# Reading a mixed aromatic and charged surface on a beta-trefoil lectin domain

The target, a ricin-type beta-trefoil lectin domain protein from a Streptomyces species, poses a mixed chemical problem. Exposed aromatic rings ask for greasy or aromatic partners, yet charged and polar groups lie close by, and each of them loses water when a binder covers it. A good binder must bury the rings without leaving those charges unanswered. Domains of this family commonly bind sugars.

The binder is a minibinder of 70 residues with three helices. Every structure and every change in binding described here was computed by a structure prediction model judging each variant's interface; none was measured.

Target sequence: MKNLKNMKSEKNAGAKKNGLRTLGLGAAGALALTALVSGTTPASAASYTSFKNAHTGLCLAGATDRTVSQYSCSTQDSAAIAWTLTNNVAPFPFGMLKNSKTGMCLDTNGADVYLSGCVSEDAGQSWWFNGDKVVSLLNGRSLTGWNADGVAVVADGEADVLNKQRWSW

Starting binder sequence: MSEPLRRYYEAYERIEASDLPLREKLRLLKEAKEEALRGAKSERDRAHILAFYKASRDNFIEAYERSGGQ

Here is the predicted structure of the unmutated complex.
Amino acid sequence: MKNLKNMKSEKNAGAKKNGLRTLGLGAAGALALTALVSGTTPASAASYTSFKNAHTGLCLAGATDRTVSQYSCSTQDSAAIAWTLTNNVAPFPFGMLKNSKTGMCLDTNGADVYLSGCVSEDAGQSWWFNGDKVVSLLNGRSLTGWNADGVAVVADGEADVLNKQRWSW
Amino acid sequence: MSEPLRRYYEAYERIEASDLPLREKLRLLKEAKEEALRGAKSERDRAHILAFYKASRDNFIEAYERSGGQ
């Protein structure tokens, strides 16, 4: 299974097209590296990733009551901010995000964001890792860090939420 | 991921990597969306394609604006 850091690298390589040709070896933007991490064991023990919001500086977190919010990225509750990409087909930057603490998947009803039991091909649990954005395949809205620690999906440009919809992982 | 969405993503990737001007990229992206929708077999598949199309189009416009209108 391809980890989220590899997928982020593919997205970043694509997002940097304006300044340079594809980086070849860089950031798994290389054709063979990104498409075919085949035959190697995914970094399973270290294959989880955290998502840090560019506006709040906090990390996407899941709780056992199914709420999704943001915690300090240095939280001692490290499993709460750890996510694993699942139900994906390399090299496509799509998949489900499984929370390591709860075993449940990131889900949306089109505005609210929460955890649910993982259901393959549920559009609300399907995400596109698009450069610095995490885009719901339910409606094309982007994962957004609101206010102190809230999380929702919001349309691009509609709310002028520049850094609030950008994440690093 | 459904086959029509997969084909759309592959087309998006080719269009993104091209040296074409924004107008041509948007035209080809719209054509790719329309072809993927013809292959869609459910309302869910159509929603996936349309959501991806919206975000893909915004990517191209954002890249153009960052380049100063190149």
């Amino acid at each position: 299974m391809k980890n989220l850091k590899n997928m982020k690298s593919e997205k970043n390589a694509g997002a940097k097209k304006n300044g340079l040709r594809t980086l070849g070896l860089g950031a798994a933007g290389a054709l063979a590296l990104t498409a075919l991490v085949s035959g190697t064991t995914p970094a399973s023990a270290a294959s989880y990733t955290s998502f840090k919001n560019a506006h709040t500086g906090l990390c996407l977190a899941g709780a056992t009551d199914r709420t999704v919010s943001q915690y300090s990225c240095s939280t001692q509750d490290s499993a709460a901010i750890a996510w694993t990409l699942t139900n994906n087909v390399a090299p496509f930057p799509f998949g489900m995000l499984k929370n390591s603490k709860t075993g449940m998947c990131l889900d949306t009803n089109g505005a609210d964001v929460y955890l649910s039991g993982c259901v393959s091909e549920d559009a609300g649990q399907s995400w596109w890792f698009n450069g610095d954005k995490v885009v719901s395949l339910l409606n094309g809205r982007s994962l957004t860090g609101w206010n102190a620690d809230g999380v929702a999906v919001v349309a691009d440009g509609e709310a002028d939420v520049l850094n609030k919809q950008r994440w690093s992982w | 991921m459904s086959e029509p969405l997969r084909r759309y993503y592959e087309a998006y990737e080719r269009i993104e990597a091209s040296d074409l001007p924004l107008r041509e990229k948007l035209r080809l992206l719209k054509e790719a969306k329309e072809e993927a929708l013809r292959g869609a077999k459910s309302e869910r598949d159509r929603a996936h394609i349309l959501a991806f199309y919206k975000a893909s189009r915004d990517n191209f416009i954002e890249a153009y604006e960052r380049s100063g209108g190149q």

On the target, the rings are Phe94 and Trp128. Lys11, Lys133 and Arg166 supply positive charge, while Glu121, Asp122 and Glu158 supply negative charge. The model could not place the starting binder with confidence, so the first steps have no reliable contacts to compare. Each step altered the working design, meaning the best version so far.

## The middle of helix three

Step 1 combined three mutations in the binder's third helix: Arg44 to Glu, Ala51 to Thr and Ala55 to Pro. The variant ranked lower, and the working design stayed as it was. Neither version had a trustworthy placement, so contacts cannot explain the drop. Proline fits poorly inside a helix, which may have contributed.

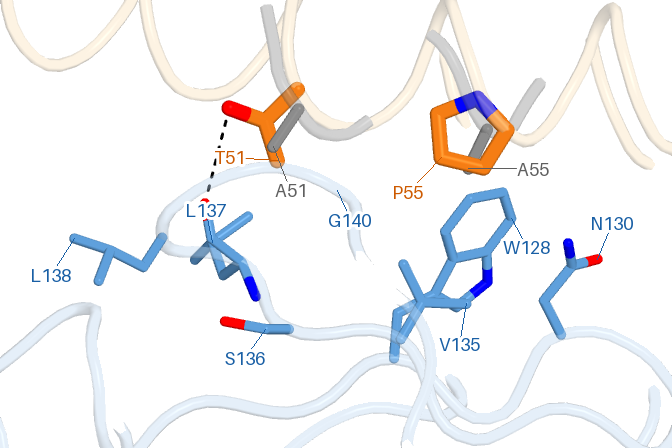
Ala51 to Thr and Ala55 to Pro near target residues Trp128, Asn130 and Leu137, with the old side chains in gray, the new ones in orange and the target's residues in blue. These views use one predicted model apiece and draw its polar contacts as dashes; the discussion ignores those that don't recur across predictions.

Step 2 returned to the same helix with Ala51 to Val, Phe52 to Glu and Ala63 to Glu. This set, too, was expected to hurt binding, and it was not kept. Again there was no dependable pose on either side. One plausible cost is the exchange of a greasy ring at position 52 for a negative charge, but the three mutations were never separated.

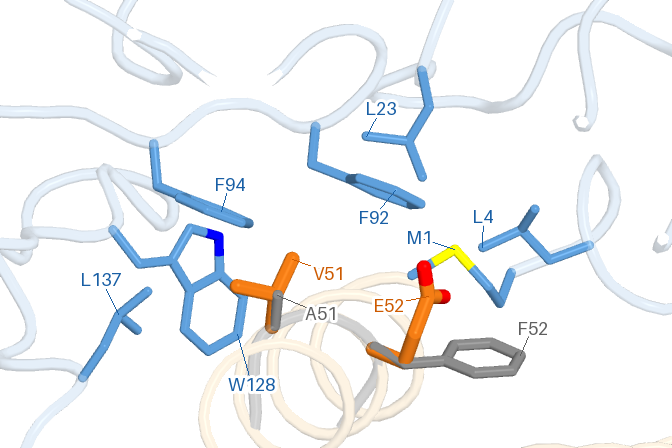
Ala51 to Val and Phe52 to Glu, with the old binder laid onto the new pose, near target residues Phe92, Phe94, Trp128 and Leu137.

## The first helix and the far end of the third

Step 3 changed Arg6 to Glu and Tyr9 to Asn in the binder's first helix, and Glu62 to Asp in its third. Predicted affinity decreased, so the working design was unchanged. Without a confident placement before or after, the contacts offer no reason.

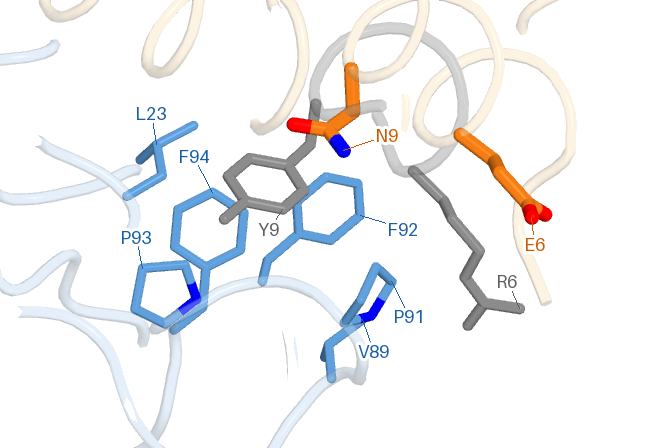
Arg6 to Glu and Tyr9 to Asn near target residues Val89, Pro91, Phe92, Pro93 and Phe94.

Step 4 made two mutations in helix three, Ala55 to Gly and Asn59 to Ser. Predicted affinity increased by a large margin, and the variant became the working design. A pose could now be read: the binder's Gly55 lay lightly against the target's Trp128, Asn130, Val135 and Gly140, and Ser59 lightly touched Asn130. Smaller side chains may have let the helix sit closer to the target, though the step does not show which mutation mattered more.

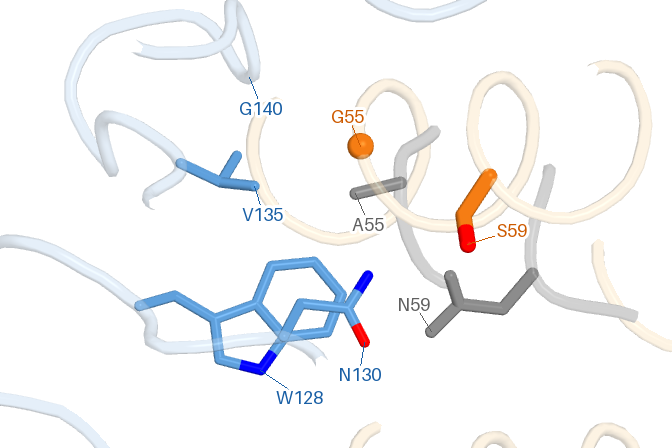
Ala55 to Gly and Asn59 to Ser near target residues Trp128, Asn130, Val135 and Gly140.

## The Phe94 and Trp128 surface

Step 5 altered three more helix-three positions: Arg44 to Leu, Ala51 to Gly and Phe52 to Leu. The result ranked far higher and was carried forward. Arg44 had only grazed the target's Glu121; Leu44 packed against Glu121 and Ala123. Leu52 kept all of Phe52's packing, on the target's Phe94, Trp128 and Leu137, while Gly51 touched its neighbors more lightly than Ala51 had. Elsewhere, the binder's Tyr9 gained packing on Phe94 and Trp128, and Met1 on Val89, while Arg66 lost its contacts with the target's Asn163 and Arg166. Smaller side chains at 51 and 52 may have allowed a closer fit, but the gain belongs to the set.

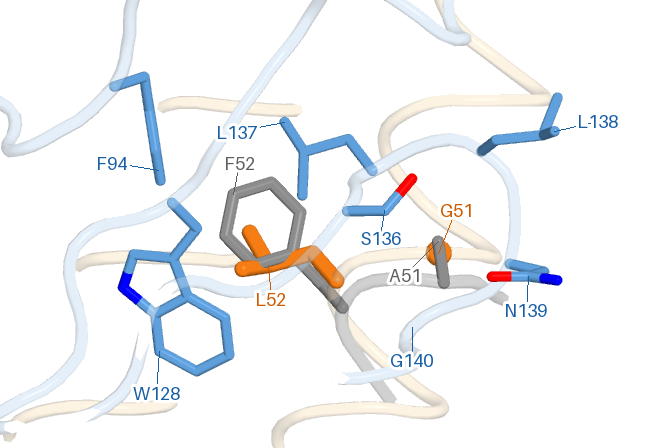
Ala51 to Gly and Phe52 to Leu near target residues Phe94, Trp128, Leu137 and Asn139.

Step 6 tried Ala47 to Gly, Lys54 to Glu and Gly55 to Met, all in helix three. Predicted affinity fell sharply, and the mutations were dropped. The binder's Lys54 had packed on the target's Asn139 and Gly140 and formed a salt bridge with Asp156. Glu54 cannot make that bridge, having the same charge as Asp156. Met55 did pack on the target's Leu36, Pro93, Phe94 and Trp128, but in a different overall pose, so more greasy contact did not mean a better prediction.

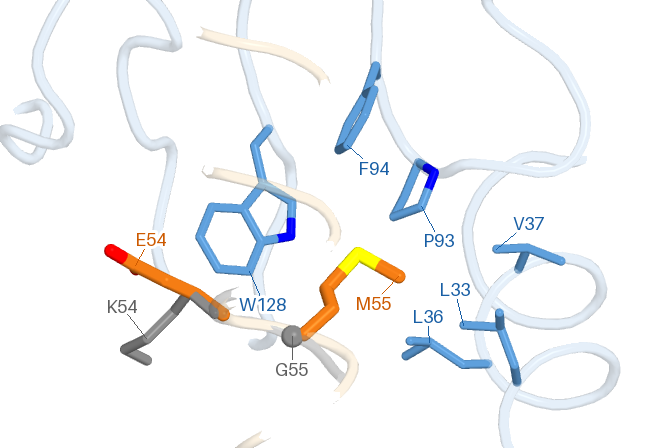
Lys54 to Glu and Gly55 to Met, with the old binder laid onto the new pose, near target residues Leu36, Pro93, Phe94 and Trp128.

Step 7 paired Tyr9 to Asp in helix one with Lys54 to Asn and Asp58 to Glu in helix three. It was expected to hurt binding badly, and the working design stood. Tyr9 had packed on the target's Phe92, Pro93, Phe94 and Trp128; Asp9 kept only Phe92. Asn54 touched Asn139 and Gly140 weakly and lost the salt bridge to Asp156. The binder shifted, and new contacts from its Met1, Leu5 and His48 did not make up the difference. A small charged side chain is a poor substitute for an aromatic one beside rings, which may be part of the cause.

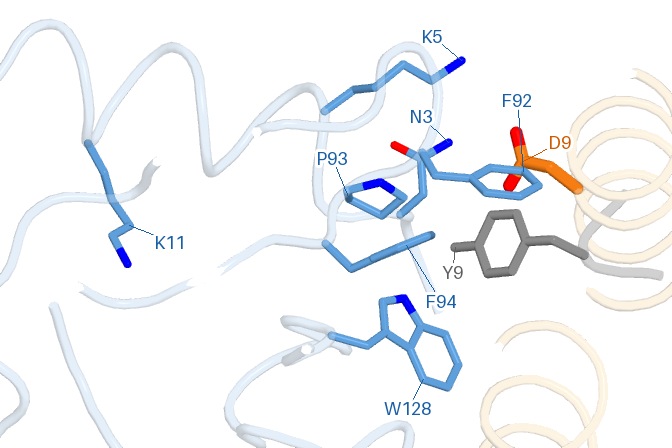
Tyr9 to Asp near target residues Lys11, Phe92, Pro93, Phe94 and Trp128.

Step 8 made two helix-three mutations, Leu52 to Ala and Arg66 to Lys. The variant ranked far lower and was set aside. The model no longer gave a confident placement, so Leu52's packing on the target's Phe94, Trp128 and Leu137 could not be counted on. Alanine offers much less greasy surface. Lys66 kept the positive charge that already lay near the target's Arg166, so it offered no obvious relief there.

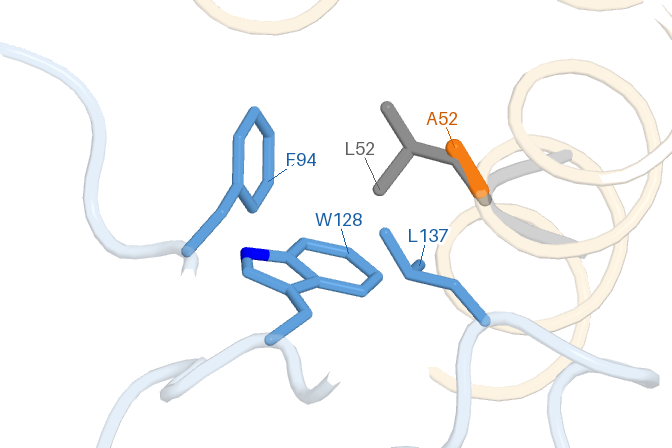
Leu52 to Ala, with the variant laid onto the earlier design's pose, near target residues Phe94, Trp128 and Leu137.

Step 9 introduced Tyr9 to Val in helix one, with Ala47 to Leu and Leu52 to Val in helix three. Predicted affinity dropped steeply, leaving the working design in place. Once more no reliable pose emerged. Valine is greasy but smaller than either tyrosine or leucine, so it may have covered the target's Phe94 and Trp128 less fully. The separate effect of Leu47 remains unknown.

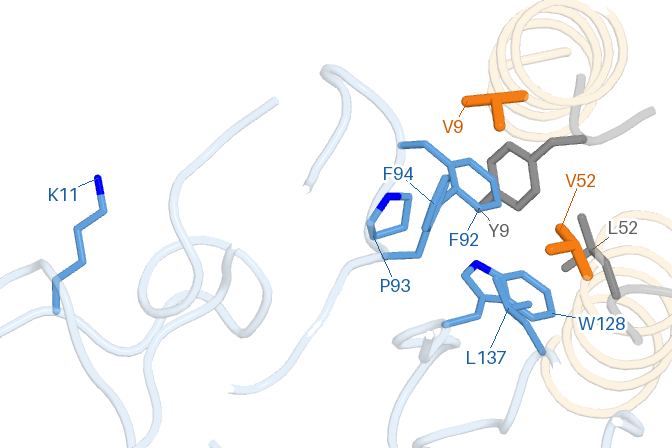
Tyr9 to Val and Leu52 to Val near target residues Phe92, Phe94, Trp128 and Leu137.

## From the Glu121 loop to Lys133 and Arg166

Step 10 changed Leu44 to Ser, Gly51 to Ala and Glu65 to Tyr along helix three. It ranked far below the working design, which was retained. Ser44 lost the packing on the target's Glu121 and Ala123, and Tyr65 made no lasting contact. Ala51 did pack more firmly on the target's Leu137 and Asn139, but the binder's Met1 lost Val89 and its His48 lost Ser126. Serine's small, polar side chain may have been too short to hold the Ala123 edge.

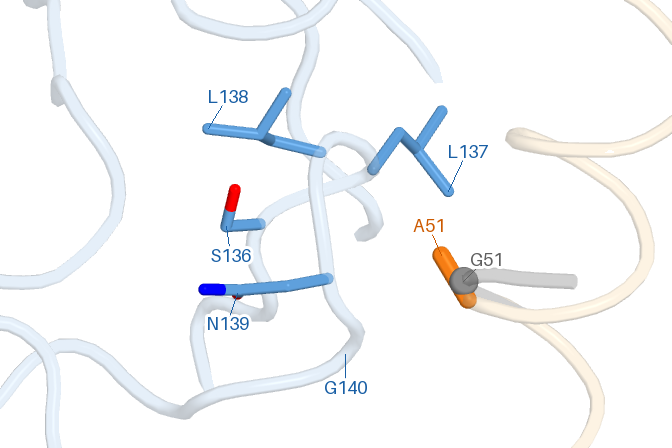
Gly51 to Ala near target residues Ser136, Leu137, Asn139 and Gly140.

Step 11 combined Glu10 to Ala in helix one with Leu52 to Ala and Asp58 to Pro in helix three. A large loss of affinity was predicted, and none of the three was kept. The confident pose disappeared. Before the change, Glu10 had only brushed the target's Phe92, whereas Leu52 packed on the rings and Asp58 hydrogen-bonded to the backbone of Gly157. Shrinking Leu52 and placing a proline within a helix are both likely costs, but they cannot be told apart here.

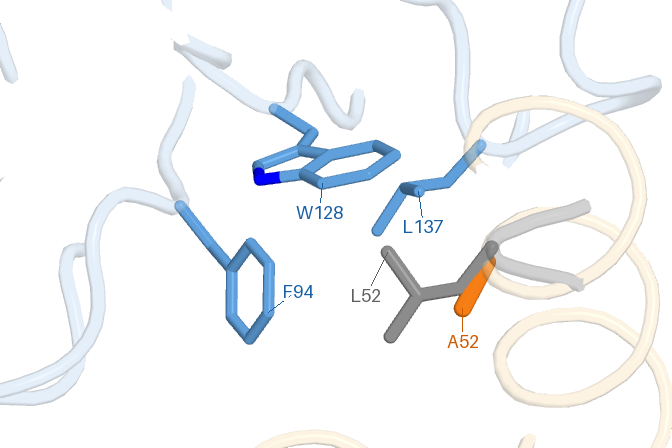
Leu52 to Ala, with the variant laid onto the earlier design's pose, near target residues Phe94, Trp128 and Leu137.

Step 12 mutated the binder's first residue, Met1 to Ser, along with Gly55 to Val and Glu62 to Gln in helix three. The model ranked it much lower, and the working design did not change. Met1 had packed on the target's Val89, Phe92 and Phe94, and Glu62 had bridged to Lys133 and Arg166. With no confident placement, neither role could be confirmed in the variant. Glutamine has no charge with which to answer those two basic residues, a probable part of the loss.

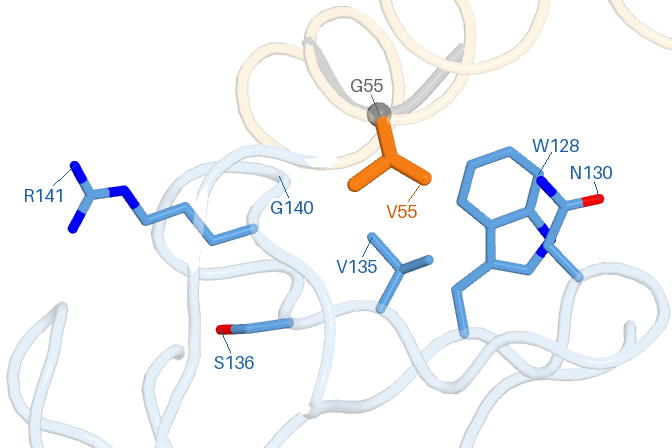
Gly55 to Val, with the variant laid onto the earlier design's pose, near target residues Trp128, Asn130, Val135 and Gly140.

Step 13 tested Ala47 to Gly, Leu52 to Lys and Asp58 to Asn in helix three. These mutations were together expected to hurt binding severely, and they were discarded. The pose was lost again. Lys52 would have put a charge where Leu52 had packed against the target's Phe94, Trp128 and Leu137, a likely mismatch, although its partners may have added to the damage.

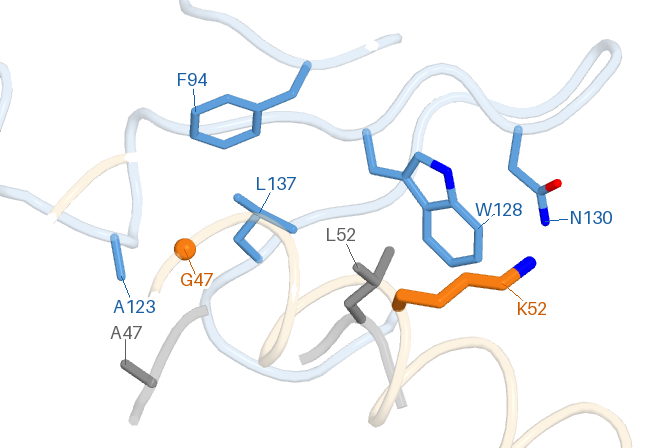
Ala47 to Gly and Leu52 to Lys near target residues Phe94, Ala123, Trp128 and Leu137.

## The chain start and the Ala123 edge

Step 14 enlarged two greasy positions, Met1 to Phe and Leu44 to Phe. Predicted affinity decreased greatly, so both were rejected. Phe1 still packed on the target's Val89 and Phe94 but lost Phe92; Phe44 held Glu121 but lost Ala123. The bulkier rings may have fitted less well, though this pairing cannot assign the blame.

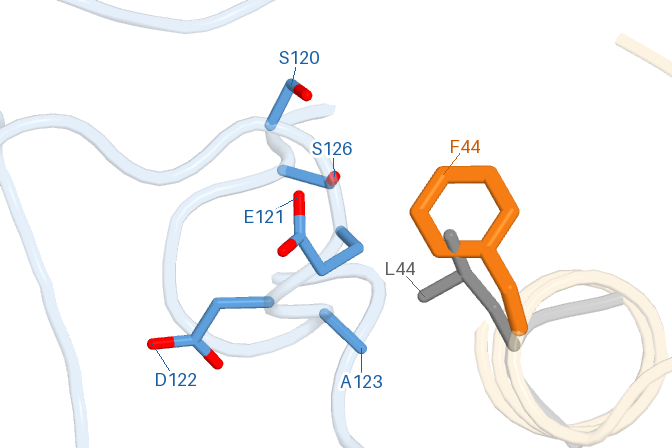
Leu44 to Phe near target residues Glu121, Asp122, Ala123 and Ser126.

Step 15 joined Arg7 to Lys and Tyr8 to Gln in helix one with Ala47 to Lys in helix three. The variant ranked higher and became the working design. Positions 7 and 8 had no steady target contact before or after. Lys47 packed on the target's Ala123, where Ala47 had only brushed Ala123 and Leu137; its longer side chain may have helped. Yet the binder's Met1, Arg6 and Tyr9 all lost packing on Phe92, so the contacts do not fully explain the gain.

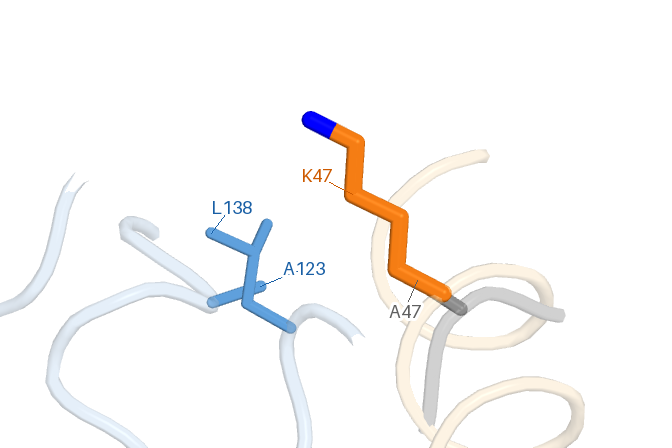
Ala47 to Lys near target residues Ala123 and Leu138.

Step 16 put Leu44 to Phe into this new background, together with Ser56 to Thr. It ranked lower, and the working design was kept. Phe44 touched more of the target than Leu44 had, adding Val89 and Asp122, while Thr56 grazed Trp128 just as Ser56 had. Arg66 and Asp58 also gained contacts. Against that, the binder's Tyr9 lost its hydrogen bond to Lys11, and Tyr12 lost both its packing on Trp128 and its hydrogen bond to Asn130. The larger ring may have gained local contact at the expense of the tyrosines.

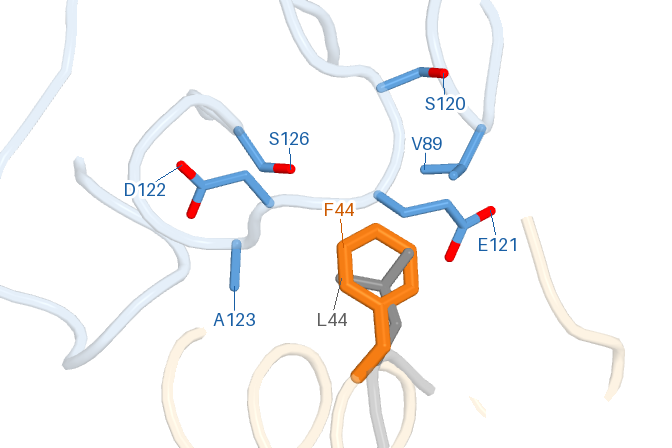
Leu44 to Phe near target residues Val89, Glu121, Asp122 and Ala123.

Step 17 changed Tyr9 to Lys in helix one, and His48 to Val and Gly55 to Ala in helix three. Predicted affinity fell by a wide margin, and the working design was left intact. No confident pose remained. Tyr9 had hydrogen-bonded to the target's Lys11 and packed on Pro93, Phe94 and Trp128; a lysine there would bring a second positive charge near Lys11. Valine also cannot replace His48's side-chain hydrogen bond to Ser126. Either change could have contributed.

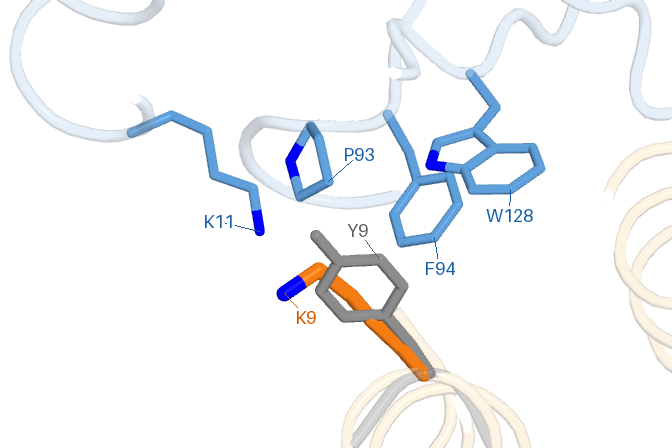
Tyr9 to Lys, with the variant laid onto the earlier design's pose, near target residues Lys11, Pro93, Phe94 and Trp128.

The best design overall was therefore the one formed in step 15, predicted to bind far better than the start, with a confident interface.

Final binder sequence: MSEPLRKQYEAYERIEASDLPLREKLRLLKEAKEEALRGAKSELDRKHILGLYKGSRDSFIEAYERSGGQ

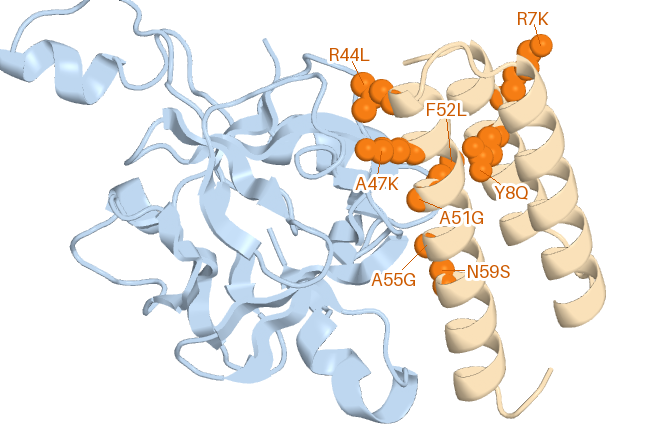
The whole final complex, with the target in pale blue, the binder in pale orange and the side chains that differ from the start as orange spheres.

## What this target wants from a binder

The predictions favor a greasy and aromatic center over the target's Phe94 and Trp128. The binder's Tyr9 and Leu52 carried much of it: Asp, Val and Lys at 9, and Ala, Val and Lys at 52, all appeared in variants that ranked far lower, though always with other mutations. Tyr12, never mutated, also packed on Trp128 and hydrogen-bonded to Asn130. Met1 added greasy contact with Ala90, Pro91 and Phe94.

Around that center, polar and charged side chains should match their neighbors. Glu62 answered the target's Lys133 and Arg166, Glu13 paired with Lys11, and His48 hydrogen-bonded to Ser126. Lys54 packed on Asn139 and Gly140, and its replacements fared badly in company.

Size matters too. Gly55 suited the crowded stretch by Trp128, since Met, Val and Ala there all came in losing sets. At 44, leucine is the safer choice beside Glu121 and Ala123; serine lost the contact, and phenylalanine ranked lower in both of its pairings. Lys47 looks useful, but its own share of the gain is unproven.

The predictions advise against charges facing the rings, bulk at position 55, and proline within helix three. Two weak spots remain: the binder's Asp58 lies near the target's Glu158, and its Arg66 near Arg166. No step isolated a remedy for either, so each would be worth testing alone.